User: The target is [Ribosomal protein bS18]-alanine N-acetyltransferase from Pseudomonadota.

Target sequence: MDESMSALPTPPANARPARRQARLEVRFEALTLARLDAVLAVEQSAYPNPWTRGNFTDAIASGYQAQVLMAGEHLLGYFVAMMGVDEVHLLNITVAPAFQRQGWARVLLDALTLWARRRGAQWLWLEVRVSNLRAQHVYQAQGFRCVGERKRYYPAAQGGWREDAMIMSLAL

Starting antibody Fv, with heavy (HC) and light (LC) chains each numbered sequentially: VH: QVQLVQSGAEVKKPGASVKVSCKASGYTLTFVATHWVRQAPGQRLEWMGDIKPLLNYQGYNQKFKGRVTITRDTSASTAYMELSSLRSEDTAVYYCARRYFKRIDSWGQGTLVTVSS VL: DIVMTQSPLSLPVTPGEPASISCRSRQSPVYKDGMKYIAWYLQKPGQSPQLLIYKVSRRFSGVPDRFSGSGSGTDFTLKISRVEAEDVGVYYCFQSSISSPTFGGGTKLEIK

Structure prediction before any mutation:
Amino acid sequence: MDESMSALPTPPANARPARRQARLEVRFEALTLARLDAVLAVEQSAYPNPWTRGNFTDAIASGYQAQVLMAGEHLLGYFVAMMGVDEVHLLNITVAPAFQRQGWARVLLDALTLWARRRGAQWLWLEVRVSNLRAQHVYQAQGFRCVGERKRYYPAAQGGWREDAMIMSLAL
Amino acid sequence: QVQLVQSGAEVKKPGASVKVSCKASGYTLTFVATHWVRQAPGQRLEWMGDIKPLLNYQGYNQKFKGRVTITRDTSASTAYMELSSLRSEDTAVYYCARRYFKRIDSWGQGTLVTVSS
Amino acid sequence: DIVMTQSPLSLPVTPGEPASISCRSRQSPVYKDGMKYIAWYLQKPGQSPQLLIYKVSRRFSGVPDRFSGSGSGTDFTLKISRVEAEDVGVYYCFQSSISSPTFGGGTKLEIK
């Protein structure tokens, strides 16, 4: 239950510079209750500690910025972000396992960044496991910087010690 | 619109425990931190601890040395603070508060806990 | 824990006159992002605290513009340009940049 948190490690998204992937015509759509079964299937396949249905329904009910990235009928990924007056907190960003390592994490982050800038946000924030070096590299390539830590934030993957979170931010 | 409503005043003897509840409305506890702060009569505000968004992860002020337990029940929209091994110096008003984008911007009405020997 | 020291402890003011409250941090309260998470709260008699200023100088929604915050290094100031009767209460500075969050000792603002 408590394993489903903002800035959960994205699956190994394409941490390398994007290369010419298969050409896909893509679009963003609102993450609605109608899409939730598909989103949950991806979420459960992407993480050992996935968000629950209740976490997604709470985010939707709270009016958070929640978007899915689609190619035809394929769900490529999604993000959920909480809005403040001048700050945005990225709560979840996920690329479906079948589409990882193809640059889609960057596409999701670019869309979020553009939207945040239009709303006048000055900062984006996220948490990421200190052990998730691939996600950290993806965030760093987008201009995120480490700005702190939260001790023992994440549940242990194998029933050991809880893992620290790196806090990263992006100036907009 | 945002409101935090706390449980009523309590009178306790030394050595007992107290559990204060904080029911949130106008937002969900799931995605924001809930903080607990106390104020003894005539004293400054004193941070006790918090519970982080989504994860069951707490931070505590070491002054209380494991006597404080902070929890939440998101299905009931309620956060809790339990203080054990009460002493007379624990007599205080206890507040819950939400932390929204690194600032505490909404407070409960406070719960007076009186510990009399 | 980082100590936040406020002065004065008591501040009697004639209505319409300015007031200035100081808060000093023992260490520079800079978070890794370069920002200082310094806030000011007012606790009116019999009430819960209410947020006035965050991030050193940002006025919270609904707070009158007679309240302003400033600071550099370890020294922070809350100013009230013209004190009104409704401003009576105890003012607290608060840091949440480093270590456990801590409140200052408070400054009681009173009408002369």

Expert: All structures and binding effects discussed here are inferred by computation, not observed.

User: What does HC K52R do in the first round?

Expert: It ranks worse. HC Lys52 only grazes target Arg150 and Tyr153, and with arginine there is no reliable predicted pose. A bulkier positive group may sit poorly beside Arg150.

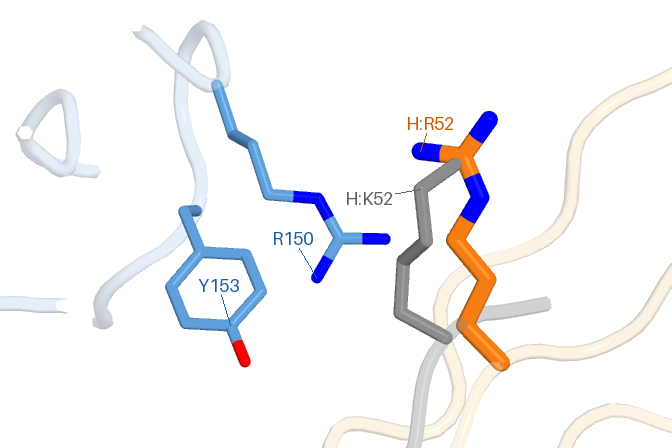
HC K52R near target Arg150 and Tyr153, with the old side chain gray, the new one orange and target residues blue. The close-ups each come from a single predicted structure, whose polar contacts are dashed; a bond that most other predictions lack is treated as absent in the text.

User: What about HC F31S + HC L54T + LC Y37L?

Expert: That ranks far worse, and the binding mode becomes uncertain. In the parent sequence, HC Phe31 lies against target Trp51, Asn55, Asp58, Ala59, Tyr64 and Leu91. HC Leu54 meets target Met5, Trp51 and Asn55, while LC Tyr37 brushes target Trp125. Small polar replacements on the HC probably sacrifice hydrophobic packing, but no single swap can be blamed.

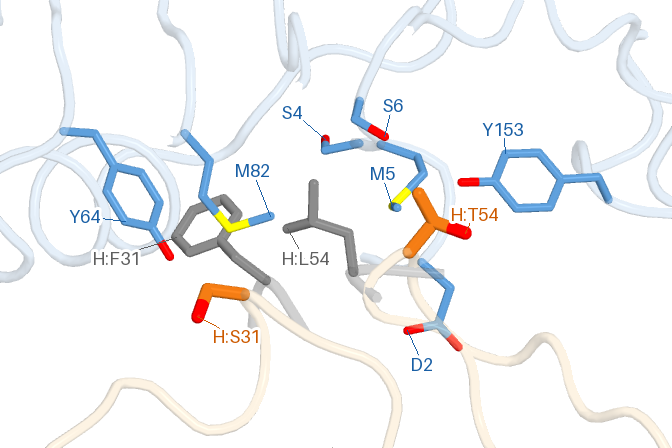
HC F31S + HC L54T laid onto the parent's pose, with target residues including Met5, Tyr64 and Met82.

User: And HC Y100D?

Expert: The design ranks far worse. HC Tyr100 rests on target Met82 and hydrogen-bonds to the Met83 backbone, whereas the aspartate variant cannot be placed with confidence. A short, charged side chain is likely a poor substitute for a ring against methionine.

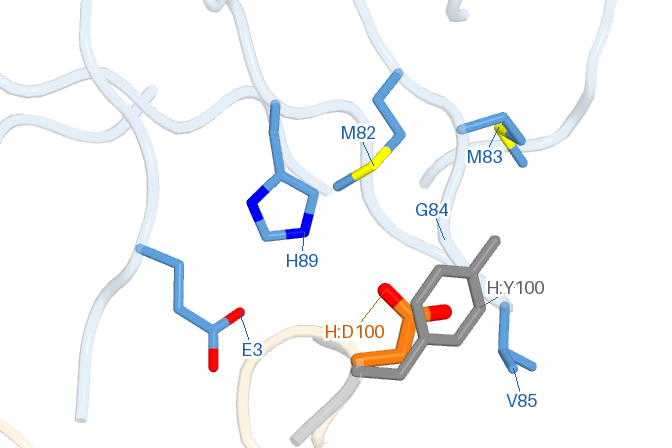
HC Y100D near target Met82, Met83 and Gly84.

User: How does HC T30I + HC K52R + LC K32E fare?

Expert: It ranks far worse, with no dependable pose. Isoleucine lacks the hydroxyl with which HC Thr30 bonds to target Asp58, and glutamate reverses the charge where LC Lys32 contacts target Val147 and Gly148. HC K52R is already unfavorable alone, and the other two swaps cannot be separated.

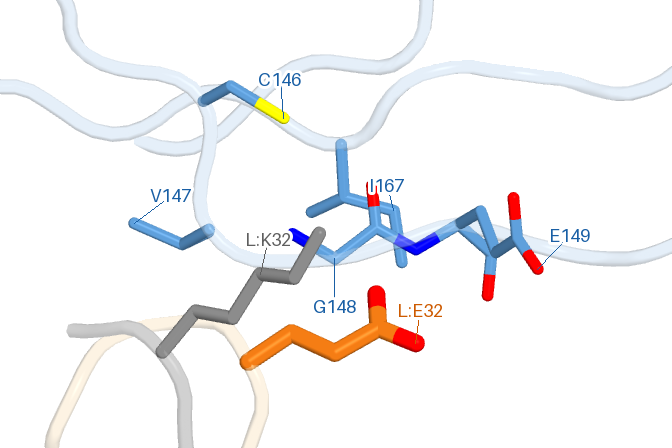
LC K32E laid onto the parent's pose, near target Val147, Gly148 and Glu149.

User: What happens with HC P53L + HC N56L + HC Y57E?

Expert: This trio ranks worse and leaves the pose in doubt. HC Pro53 touches target Met5, and HC Asn56 has no steady partner. HC Tyr57 lies along target Arg152 and Tyr153 and hydrogen-bonds to the Lys151 backbone. Losing that ring or the proline's rigidity could each matter.

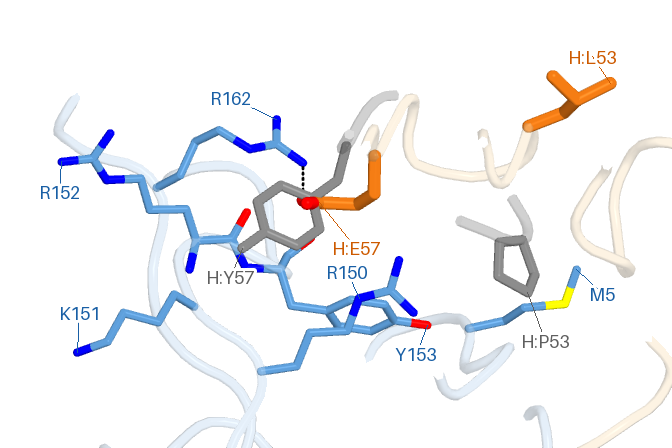
HC Y57E + HC P53L near target Met5, Lys151, Arg152 and Tyr153.

User: What does HC F101V give?

Expert: A design that ranks far worse. HC Phe101 nestles among target Met82, Met83, Gly84, Glu87, Val88 and His89, and no convincing pose emerges with valine. Hydrophobicity alone seems insufficient here; the site probably needs the ring's reach and flat face.

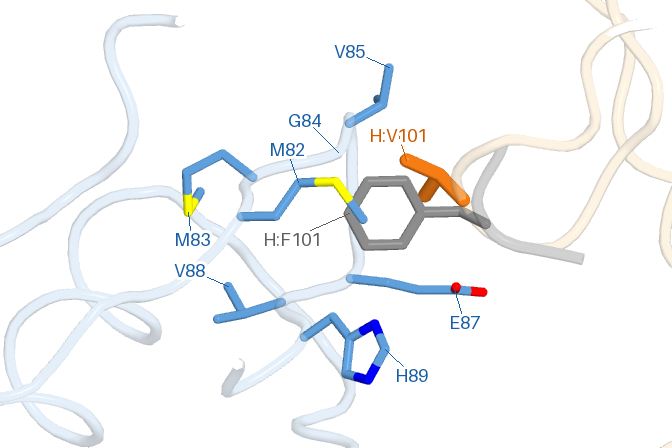
HC F101V laid onto the parent's pose, near target Met82, Glu87, Val88 and His89.

User: And LC R58K?

Expert: It ranks about the same, so the parent sequence stays. LC Arg58 forms a salt bridge with target Asp86, which lysine only just reaches. Keeping the positive charge may be enough, or the bridge may contribute little.

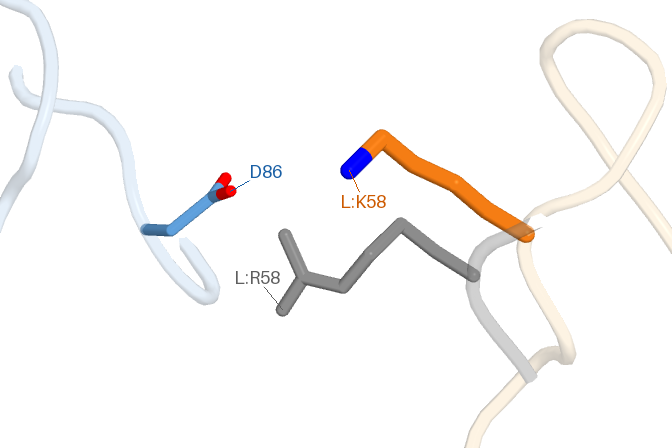
LC R58K beside target Asp86.

User: How about HC T28L + HC F31V + HC Y100Q?

Expert: Together they rank far worse, without a trustworthy pose. HC Thr28 only skims target Asp58 and Ser62, so the likelier cost is removing two rings: HC Phe31 from the target's Trp51 and Tyr64 patch, and HC Tyr100 from target Met82. Their individual shares are unknown.

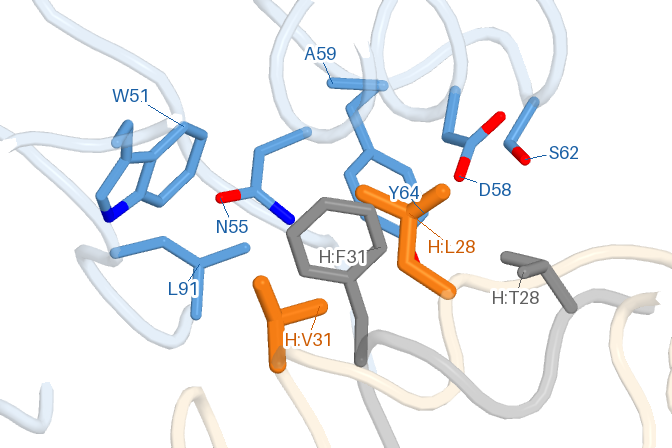
HC F31V + HC T28L near target Trp51, Asp58, Ser62 and Tyr64.

User: What comes of HC V32H + HC A33L + HC K52N?

Expert: This ranks better and becomes the parent sequence. HC His32 presses on target Met82, which valine hardly reached. HC Leu33 lightly touches target Ser4 and Met5, where alanine had no steady contact. HC Asn52 hydrogen-bonds to target Tyr153, suggesting that a short, neutral side chain suits this spot, though the three swaps share the credit.

Elsewhere, HC Thr28 engages target Asp58 and Ser62, and the HC Leu55 backbone bonds to target Arg162. HC Pro53 leaves target Met5, HC Lys102 leaves target Trp125, and HC Tyr100 loses its hydrogen bond.

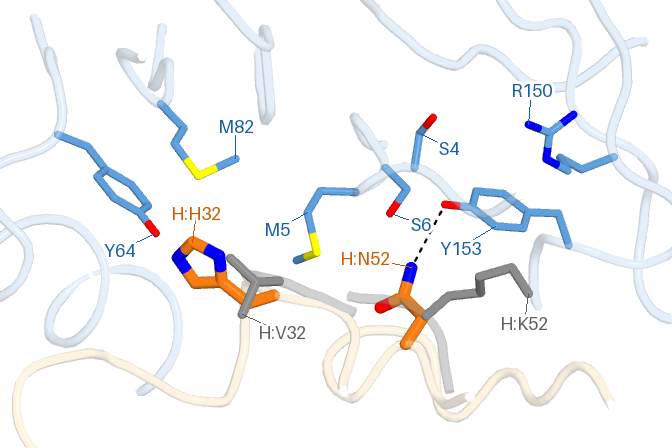
HC K52N + HC V32H near target Met82, Arg150 and Tyr153.

User: What does LC Y31F do?

Expert: The ranking is essentially unchanged, and the swap is not kept. LC Tyr31 grazes target Asp2, Val147 and Ile167; phenylalanine settles onto Val147 and Gly148, while LC Tyr37 gains packing on target Trp125. The hydroxyl appears dispensable in this pose.

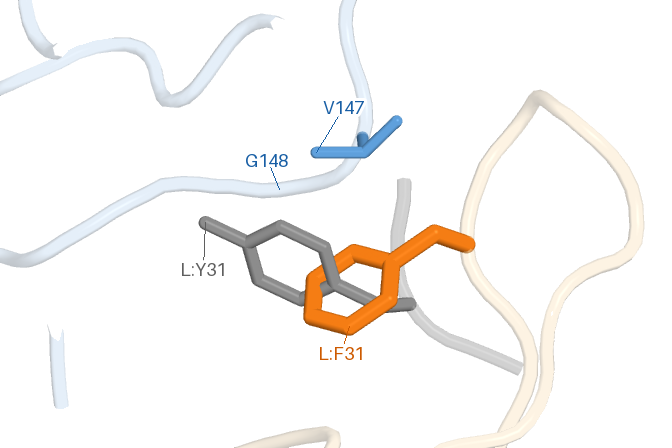
LC Y31F near target Val147 and Gly148, with the old binder laid onto the new pose.

User: And HC L54Q?

Expert: That one ranks far worse. HC Leu54 sits against target Asn55 in the current parent, and glutamine yields no well-defined pose. That contact does little to explain the drop, but a polar amide may be unwelcome near target Met5 and Trp51.

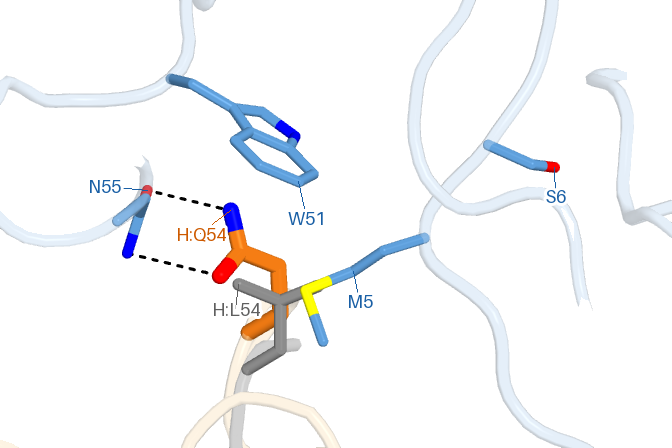
HC L54Q near target Met5, Trp51 and Asn55.

User: What about HC N56D?

Expert: It ranks better and is carried forward. Both asparagine and aspartate make only marginal contact with target Arg162, so the contacts do not explain the gain. Longer-range attraction to that arginine is one possibility.

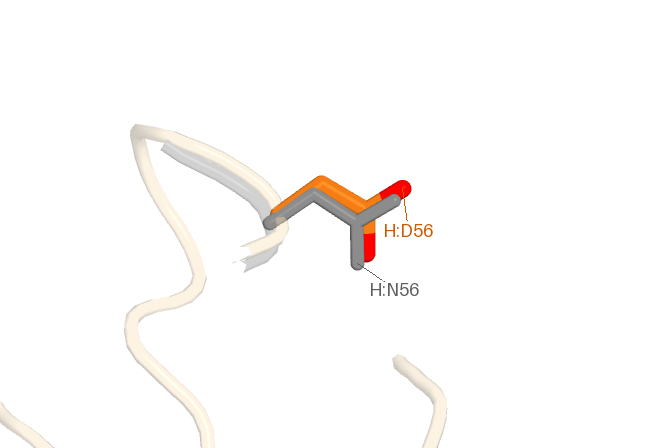
HC N56D, with no target residue close enough to be drawn.

User: How does HC K102L turn out?

Expert: The variant ranks far better and is the new parent sequence. HC Lys102 has no steady contact by now, whereas leucine packs against target Trp125 and Ile167, a nonpolar surface that plausibly prefers an uncharged partner.

The pose also shifts, which may contribute. HC Arg99 gains packing on target Trp125 and a salt bridge to Glu127, and HC Asn52 leans on target Tyr153. HC His32 loses a hydrogen bond to target Tyr64, while LC Tyr31 and LC Lys32 leave target Trp125 and Val147, respectively.

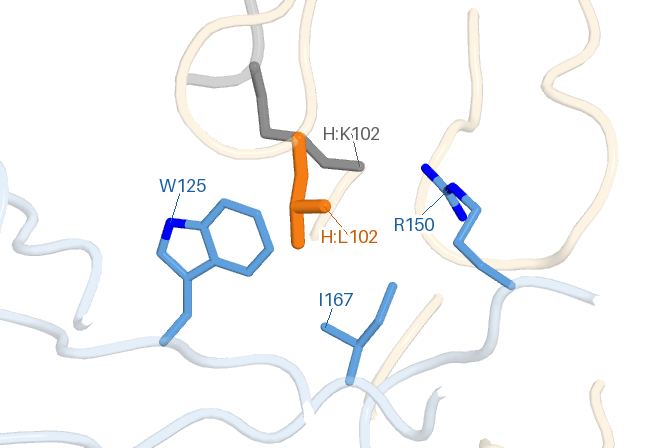
HC K102L near target Trp125, Arg150 and Ile167.

User: What follows from HC F31M?

Expert: It ranks about level with the parent, which is retained. Methionine keeps phenylalanine's contacts with target Asp58, Ala59 and Tyr64 but gives up Trp51, Asn55 and Leu91. HC Thr30 loses its bond to target Asp58, and HC Asn52 its packing on Tyr153. New contacts from LC Tyr37 to target Ser169 and from the LC Ile98 backbone to target Glu149 may compensate.

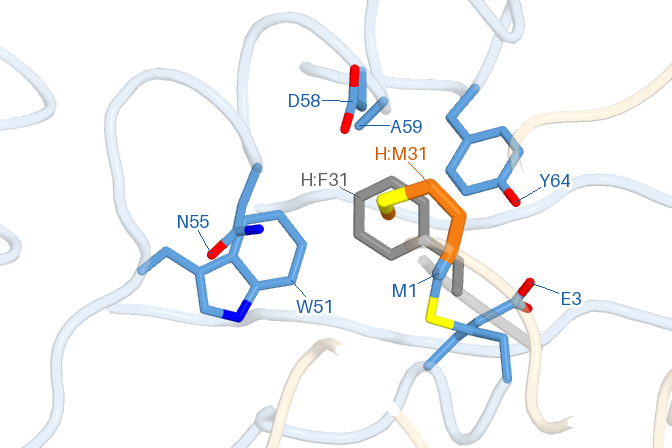
HC F31M near target Trp51, Asp58, Ala59 and Tyr64.

User: And HC L55I?

Expert: The rank hardly moves, so leucine stays. Isoleucine preserves packing on target Tyr153 and Tyr154 and the backbone bond to Arg162. It drops target Glu3 and Pro155, and HC Asn52 stops packing on Tyr153. Either branched hydrophobic shape seems adequate.

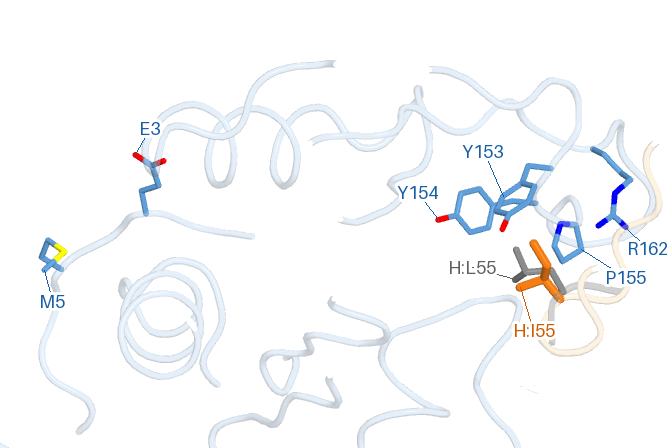
HC L55I near target Tyr153, Tyr154, Pro155 and Arg162.

User: What does HC L54V do?

Expert: It ranks much the same and is not adopted. Leucine now touches target Met5, Trp51 and Asn55, while valine reaches only Asn55. HC Thr30 gains packing on target Asp58 as HC Thr28 loses Asp58 and Ser62. Given the glutamine result, being nonpolar seems to matter more here than length.

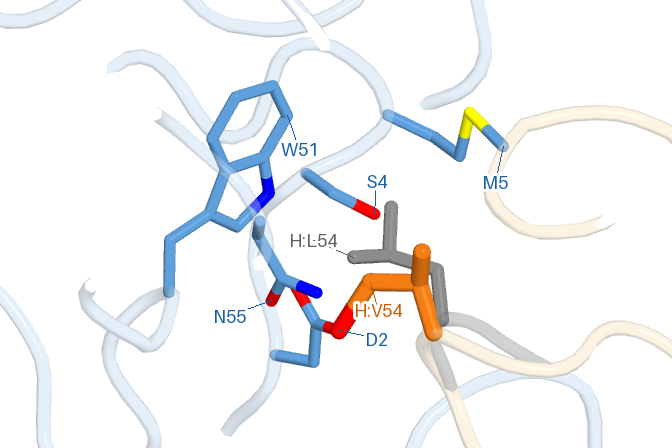
HC L54V near target Met5, Trp51 and Asn55.

User: Which design is best overall, and what does this target want?

Expert: The best carries HC V32H + HC A33L + HC K52N + HC N56D + HC K102L. It ranks far better than the start and has a confidently predicted interface.

Final sequence: VH: QVQLVQSGAEVKKPGASVKVSCKASGYTLTFHLTHWVRQAPGQRLEWMGDINPLLDYQGYNQKFKGRVTITRDTSASTAYMELSSLRSEDTAVYYCARRYFLRIDSWGQGTLVTVSS VL: DIVMTQSPLSLPVTPGEPASISCRSRQSPVYKDGMKYIAWYLQKPGQSPQLLIYKVSRRFSGVPDRFSGSGSGTDFTLKISRVEAEDVGVYYCFQSSISSPTFGGGTKLEIK

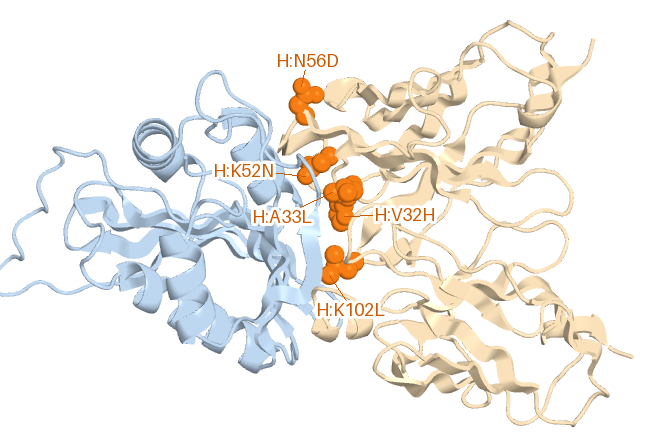
The final complex, with the target pale blue, the binder pale orange and side chains that differ from the start as orange spheres.

The predictions favor a hydrophobic center: phenylalanine at HC 101 by target Met82 and His89, and leucine at HC 102 on target Trp125 and Ile167. They also favor phenylalanine or methionine at HC 31 by target Tyr64, leucine or valine at HC 54, and leucine or isoleucine at HC 55 against target Tyr153 and Tyr154.

Around these, they favor aspartate at HC 56 and, as a set, HC His32, Leu33 and Asn52, the last two meeting target Tyr153 in the final pose. Modelled salt bridges join HC Arg99, HC Arg103, LC Asp33 and LC Arg58 to target Glu127, Glu87, Arg145 and Asp86, respectively. Only the last is probed, and lysine serves about as well.

The predictions argue against arginine at HC 52, glutamine at HC 54 and shrinking HC Phe101 to valine. They also disfavor aspartate at HC 100, although that tyrosine is no longer a main contact in the final pose.